# Mutating a minibinder against the endodeoxyribonuclease RusA

The starting design was an 86-residue minibinder that laid its first helix and three strands against a helical face of its target, the endodeoxyribonuclease RusA from an unclassified Caudoviricetes virus.

Target sequence: MTKVKFDIAGQVPSKKNNKRILKNSRTGKMFIASSEKFNEWHNQSMMDLCFRLNKDRGIFRDKQVEIELTFYNSDNRRHDLDNMTSSVLDLLVDAEFIDDDCCRVVSKVTVIFGGVDRQAPRVEVEINSVERK

Starting design: MSEKDKILKKTFKKFVKQVLNYLNNNGKPYDLKIYREKDDDGNIKYILILIAKDDDGNRIVFEVVIFYDGSKIKQKYKFYNVDDIQ

Predicted complex (target, then binder):
Amino acid sequence: MTKVKFDIAGQVPSKKNNKRILKNSRTGKMFIASSEKFNEWHNQSMMDLCFRLNKDRGIFRDKQVEIELTFYNSDNRRHDLDNMTSSVLDLLVDAEFIDDDCCRVVSKVTVIFGGVDRQAPRVEVEINSVERK
Amino acid sequence: MSEKDKILKKTFKKFVKQVLNYLNNNGKPYDLKIYREKDDDGNIKYILILIAKDDDGNRIVFEVVIFYDGSKIKQKYKFYNVDDIQ
């Protein structure tokens, strides 16, 4: 069994709730872009994982995993756990900590609200490989 | 330049700025290369290649491609092992 535990700094944003719908002023055609807040968090987190946890990248390649996420919010505003979870799973796929976020790869996700931590908002991540039978 | 091309360029410039800020704040030596490519259909993509050392001194080669997939802007990441290049 392989286990990795780390944190990702910052208030986890919602990818789904912060989408921008943009209009082409000439044609009226609509298209969707991700929010600046999501992009900023994602880009920063990718760089942090790339430099801090490079040796751990890829250890779950070709493996099923179970994931535990504990969120610490920066404030008491509304933050939906499922939306924040989606943002973290996207990051873990992009950083190659997990192969995919589909149920064939991620068989269990435990999501915990850890409360408000104004000094250190973050998500604590634990990834465990699933033992073959 | 279309509206989507302007947004794509802006998205890439912000990404490059974040990468440079991270690298400068961490004081790590690096080599950074930036490319703009256009395919046969006129679709633009931006590429960043970063060569650096991680926090443990191990080499990383990190590639990001930012492009329009037909409906949204996507960022794709690729990691390489570059042990043999001087």
């Amino acid at each position: 069994m392989t286990k990795v535990k780390f944190d990702i700094a910052g208030q986890v944003p919602s990818k789904k709730n912060n989408k921008r719908i943009l209009k082409n002023s000439r044609t009226g055609k609509m298209f969707i872009a991700s929010s600046e807040k999501f992009n900023e968090w994602h880009n920063q987190s990718m760089m942090d994982l790339c430099f801090r946890l490079n040796k751990d990248r890829g250890i779950f390649r070709d493996k099923q995993v179970e994931i535990e996420l504990t969120f610490y919010n920066s404030d008491n505003r509304r933050h939906d756990l499922d939306n924040m979870t989606s943002s973290v799973l996207d990051l873990l796929v992009d950083a190659e900590f997990i192969d995919d976020d589909c149920c064939r790869v991620v068989s269990k996700v435990t999501v915990i609200f850890g409360g408000v931590d104004r000094q250190a908002p973050r998500v604590e991540v634990e990834i465990n490989s699933v033992e073959r039978k | 330049m279309s509206e989507k091309d302007k947004i794509l360029k802006k998205t890439f410039k912000k990404f490059v700025k974040q990468v440079l800020n991270y690298l400068n704040n961490n004081g790590k030596p690096y080599d950074l290369k930036i490319y703009r490519e256009k395919d046969d259909d006129g679709n633009i993509k931006y590429i960043l290649i970063l060569i650096a050392k991680d926090d443990d001194g191990n080499r990383i080669v990190f590639e990001v491609v930012i492009f329009y997939d037909g409906s949204k802007i996507k960022q794709k990441y690729k990691f390489y092992n570059v042990d043999d290049i001087q």

Binder residues Y22, L23, K28, L50, A52, D54 and I60 surrounded target F51, while binder D55 made a backbone hydrogen bond with it. Binder Q18 and Q75 hydrogen-bonded to target N43, and binder F79 lay against target C50, R57, A95 and E96.

Every structure and binding outcome here came from prediction, not measurement. Each round began from the best design so far, the parent sequence.

## Round 1: I to W at position 60

The variant with I to W at position 60 was predicted to bind less strongly than the parent sequence. On strand 3, tryptophan touched target C50 and F51 as isoleucine had, so its bulk apparently added nothing useful.

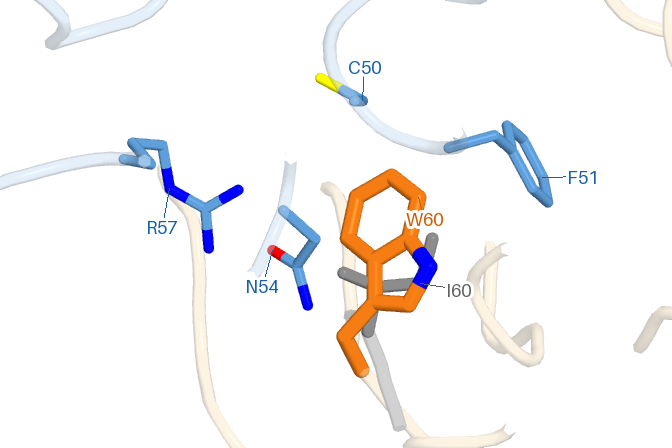
I to W at position 60, with the old side chain gray, the new one orange, and target C50, F51, N54 and R57 blue. These views use one predicted model apiece and draw its polar contacts as dashes; only those that persist from model to model count as bonds in the text.

## Round 2: K to Y at position 14, F to Y at position 79

The prediction classed this pair as affinity-reducing. In helix 1, position 14 traded a salt bridge with target E36 for contact with E40. On strand 4, Y79 gained hydrogen bonds to target R57 and A95 but lost E96. This round alone could not separate the two effects.

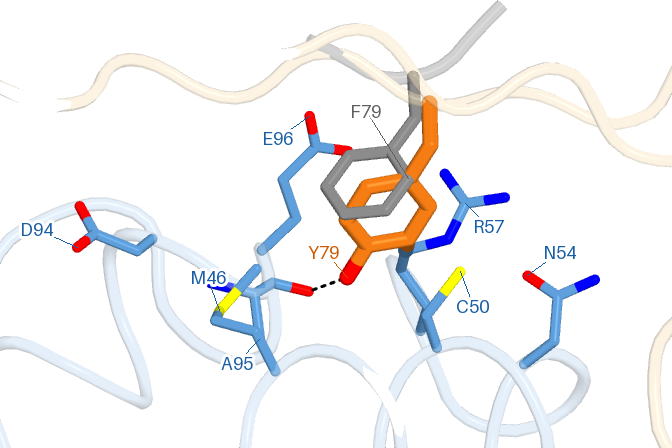
F to Y at position 79, with target C50, R57, A95 and E96.

## Round 3: L to F at position 50, K to M at position 53

These strand 2 mutations diminished predicted binding. Binder F50 kept target F51 and also reached M47, while position 53 only grazed target F51 before and after. The contacts did not explain the decline.

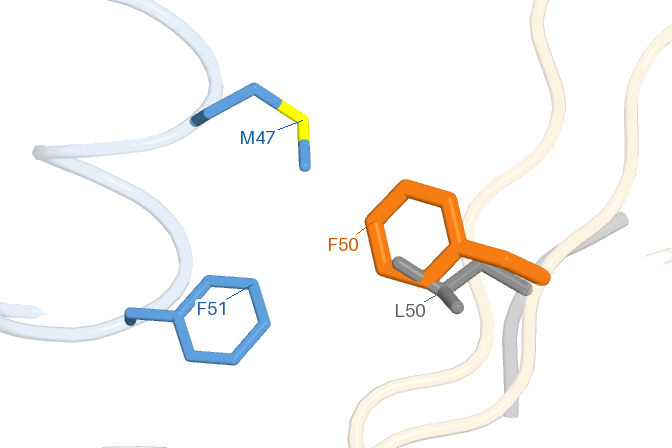
L to F at position 50, with target M47 and F51.

## Round 4: A to Y at position 52

Computed affinity after this mutation stood far below that of the parent sequence. The strand 2 tyrosine hydrogen-bonded to target N54 and the C50 backbone, but binder D54 and D55 lost their hold on target F51, including the backbone hydrogen bond. The large ring probably crowded a site that alanine fitted.

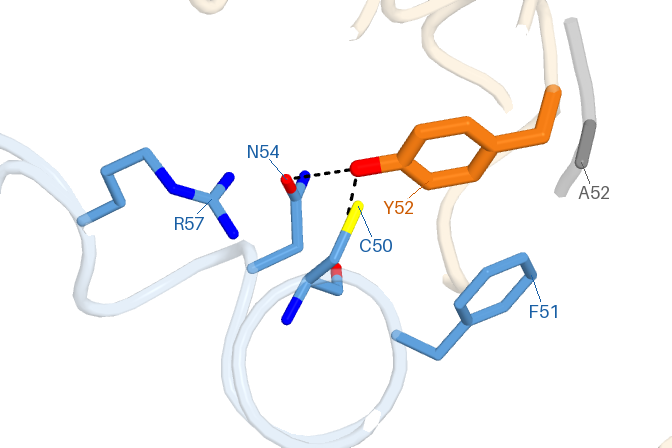
A to Y at position 52, with target C50, F51 and N54.

## Round 5: F to Y at position 79

With this mutation alone, the variant was expected to bind less strongly than the parent sequence. Tyrosine again gained hydrogen bonds to target R57 and A95 and lost E96. A hydroxyl must shed water to enter an interface, and the new bonds may not have repaid that cost.

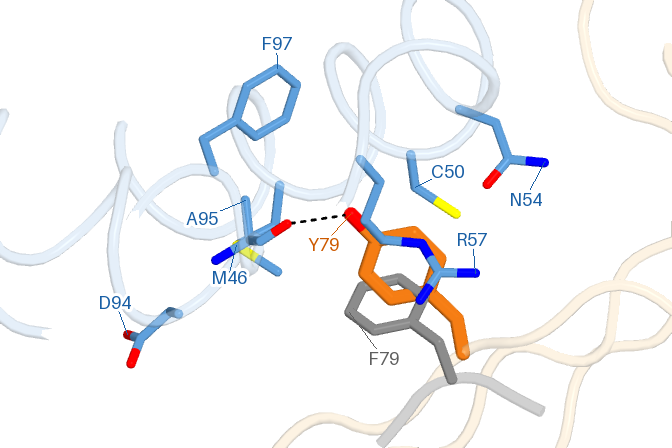
F to Y at position 79, with target C50, R57 and A95.

## Round 6: F to P at position 79

This mutation was classed as strongly affinity-reducing in the prediction. Where phenylalanine had covered target C50, R57, A95 and E96, proline merely brushed E96. Lacking a backbone NH, proline also tends to suit strands poorly.

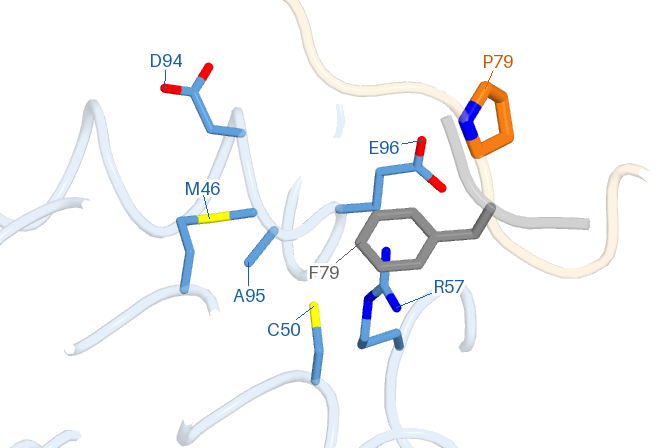
F to P at position 79, with target C50, R57, A95 and E96.

## Round 7: D to Y at position 54

Modelled binding was diminished by this strand 2 mutation. Aspartate had touched target F51 and hydrogen-bonded to target N54, whereas tyrosine found no lasting partner. The binder shifted, and its A52 and D55 lost target F51, suggesting that the short polar side chain had helped to seat this region.

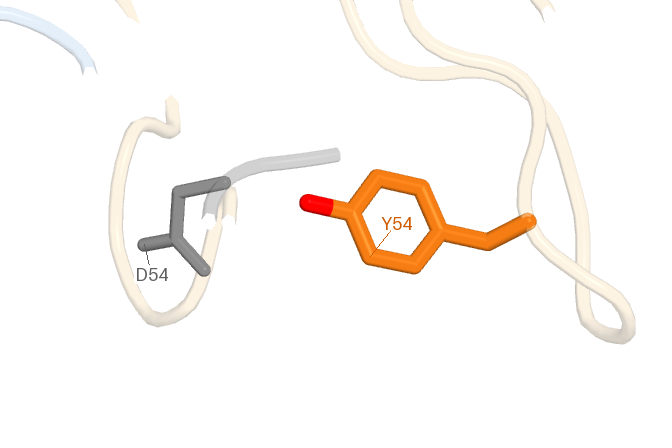
D to Y at position 54, with the old binder laid onto the new pose.

## Round 8: F to Y at position 62

Predicted affinity after this mutation fell below that of the parent sequence. On strand 3, phenylalanine had touched target C50, and tyrosine added M46 and M47. These largely nonpolar, sulfur-bearing neighbours may have been poor company for a hydroxyl.

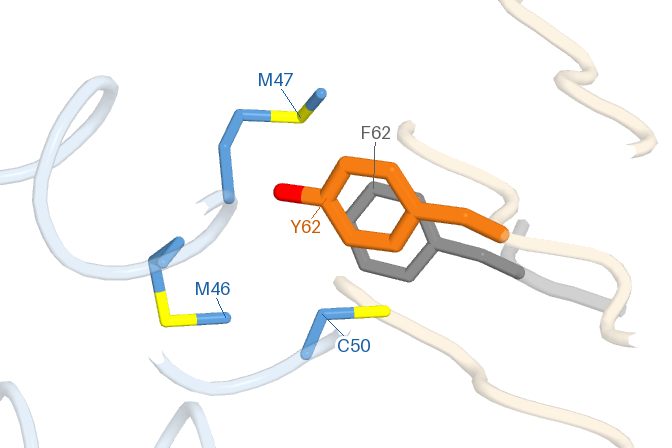
F to Y at position 62, with target M46, M47 and C50.

## Round 9: F to L at position 15, L to K at position 20

This helix 1 variant was predicted to bind about as strongly as the parent sequence, which was retained. Leucine preserved the contact of position 15 with target N43, suggesting that the ring was dispensable. Position 20 made no steady target contact in either form.

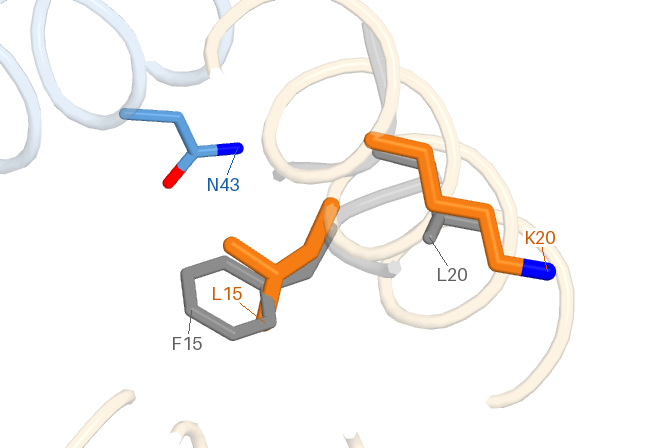
F to L at position 15 and L to K at position 20, with target N43.

## Round 10: I to P at position 60, F to I at position 79

The computation placed this pair as strongly affinity-reducing. Proline gave up the packing of position 60 against target C50 and F51, and binder D55 lost its backbone bond to F51. Binder I79 kept target C50, R57 and A95 but not E96. Either mutation could have contributed.

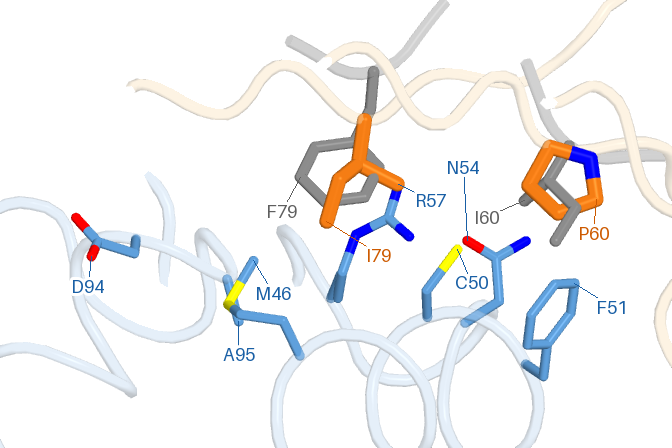
I to P at position 60 and F to I at position 79, with target C50, F51, R57 and A95.

## Round 11: E to D at position 3, F to L at position 62

Together these mutations enhanced predicted binding, and both entered the parent sequence. In helix 1, D3 touched target N24, where glutamate had lacked a steady partner. Binder L62 only skimmed target M47 and C50, whereas phenylalanine had rested on C50. The gain might have come from the new contact, an easier fit, or both.

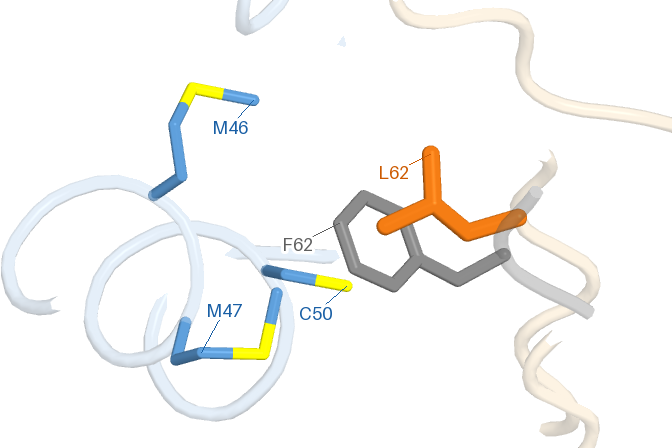
F to L at position 62, with target M46, M47 and C50.

## Round 12: N to I at position 58, Y to F at position 77

Expected affinity after this pair stood below that of the new parent sequence. Position 58, on strand 3, remained at the fringe near target N54. On strand 4, F77 touched target H42, M46 and D94 just as tyrosine had. Both mutations removed polar groups, but the contacts offered no clear cause.

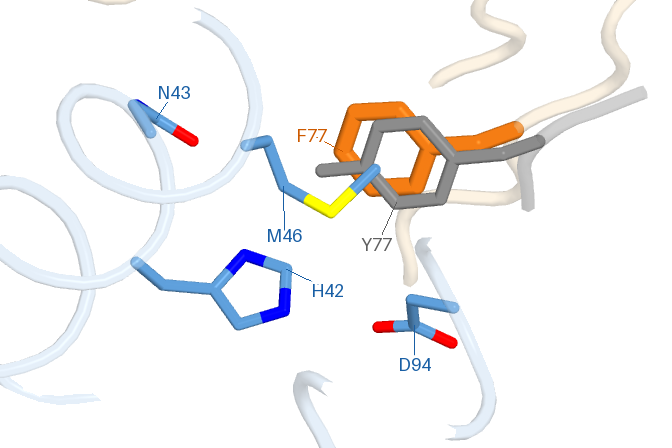
Y to F at position 77, with target H42, M46 and D94.

## Round 13: L to W at position 50, I to M at position 73

This variant was predicted to bind far less strongly than the parent sequence. Binder W50 reached target C50 as well as F51, and M73 on strand 4 newly touched target S34. However, binder D56 lost a salt bridge to target K55, and binder Q75 its hydrogen bond to target N43. Accommodating the new side chains may have disturbed those pairings.

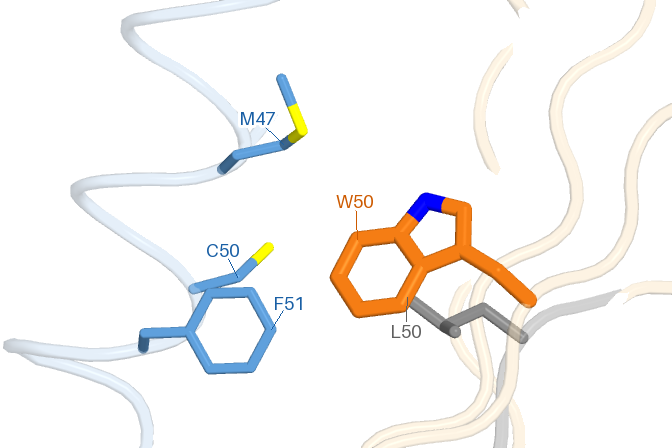
L to W at position 50, with target M47, C50 and F51.

## Round 14: Q to R at position 75, F to P at position 79

The predicted classification of this strand 4 pair was strongly affinity-reducing. Arginine kept the hydrogen bond to target N43 and added N39. Proline lost target M46 and A95, while binder Y22, L23 and D55 stopped packing against target F51. Round 6 made proline the likelier cause, although arginine was not tested alone.

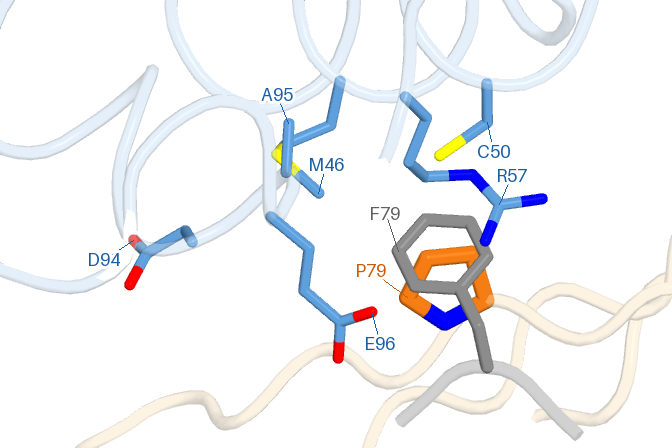
F to P at position 79, with target M46, C50, R57 and A95.

## Round 15: Y to I at position 77, F to L at position 79

Computed binding was greatly diminished by these mutations. Binder I77 kept only target M46, losing H42 and D94. Binder L79 gained target N54 but lost M46, A95 and E96. The aliphatic side chains apparently could not span the surface that the rings had covered.

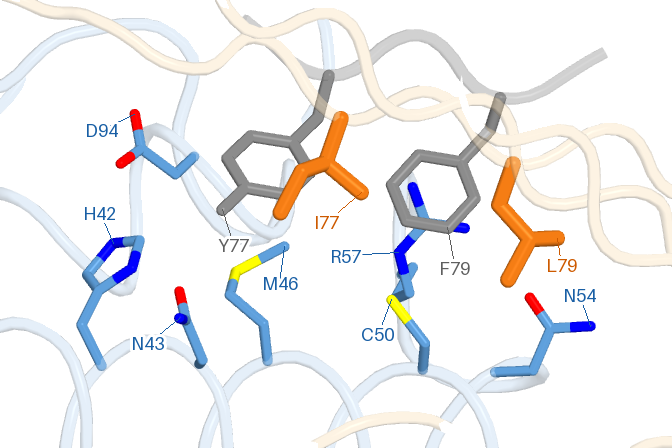
Y to I at position 77 and F to L at position 79, with target H42, M46, C50 and R57.

## Round 16: V to A at position 19

Predicted affinity after this mutation rose above that of the parent sequence, and it was carried forward. Alanine still touched target M47. Along helix 1, K14 gained contact with target E40, F15 with target M47, and Y22 a hydrogen bond to target D48, although binder K28, L50 and D55 lost packing against target F51. The smaller residue perhaps let the helix settle closer.

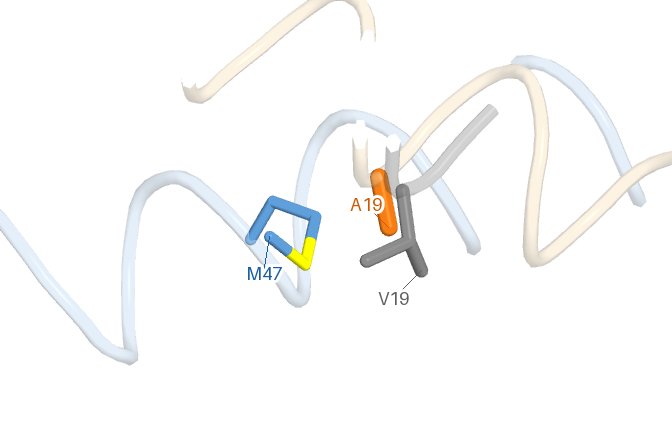
V to A at position 19, with target M47.

## Round 17: L to K at position 20, I to S at position 60

This variant was expected to bind less strongly than the parent sequence. Position 20 again had no steady partner, while binder S60 kept target F51 but lost C50 and N54. Since the lysine had been tolerated in round 9, lost hydrophobic packing at position 60 was the likelier, though unproven, cause.

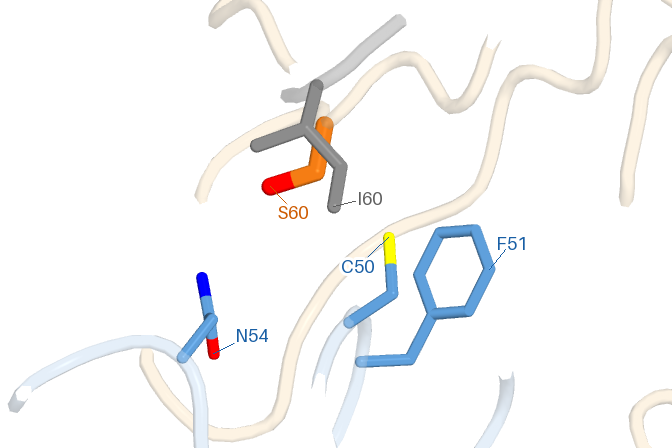
I to S at position 60, with target C50, F51 and N54.

## The resulting design

The best design by prediction came from round 16 and carried E to D at position 3, V to A at position 19 and F to L at position 62. In its confidently modelled interface, binder D3 hydrogen-bonded to target S25, binder K4, I7 and Y68 gathered around target F31, and binder S71 and I73 made backbone hydrogen bonds with target I32.

Final design: MSDKDKILKKTFKKFVKQALNYLNNNGKPYDLKIYREKDDDGNIKYILILIAKDDDGNRIVLEVVIFYDGSKIKQKYKFYNVDDIQ

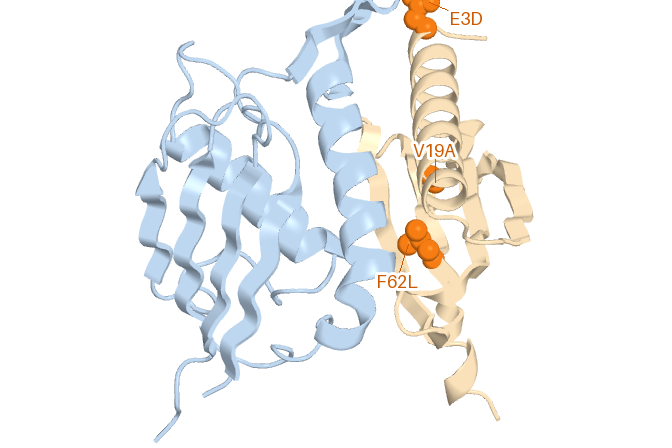
The final complex, with the target pale blue, the binder pale orange and the mutated side chains as orange spheres.

## What this target wanted from a binder

The predictions favored a closely fitted hydrophobic surface around target M47, C50 and F51: alanine at binder positions 19 and 52 and medium aliphatic side chains at 50 and 60, alongside the unvaried Y22 and L23. Leucine at 62 was favored together with aspartate at 3. Strand 4 did best with phenylalanine at 79 and, on the evidence of paired mutations, tyrosine at 77. Polar anchors came from binder D54 to target N54 and from binder Q18 and Q75 to target N43.

The predictions disfavored larger aromatic residues around target F51, proline in the contacting strands, tyrosine at 62 or 79, and removal of the strand 4 rings. Added contacts alone were a poor guide, since both improved variants carried smaller side chains than their parents.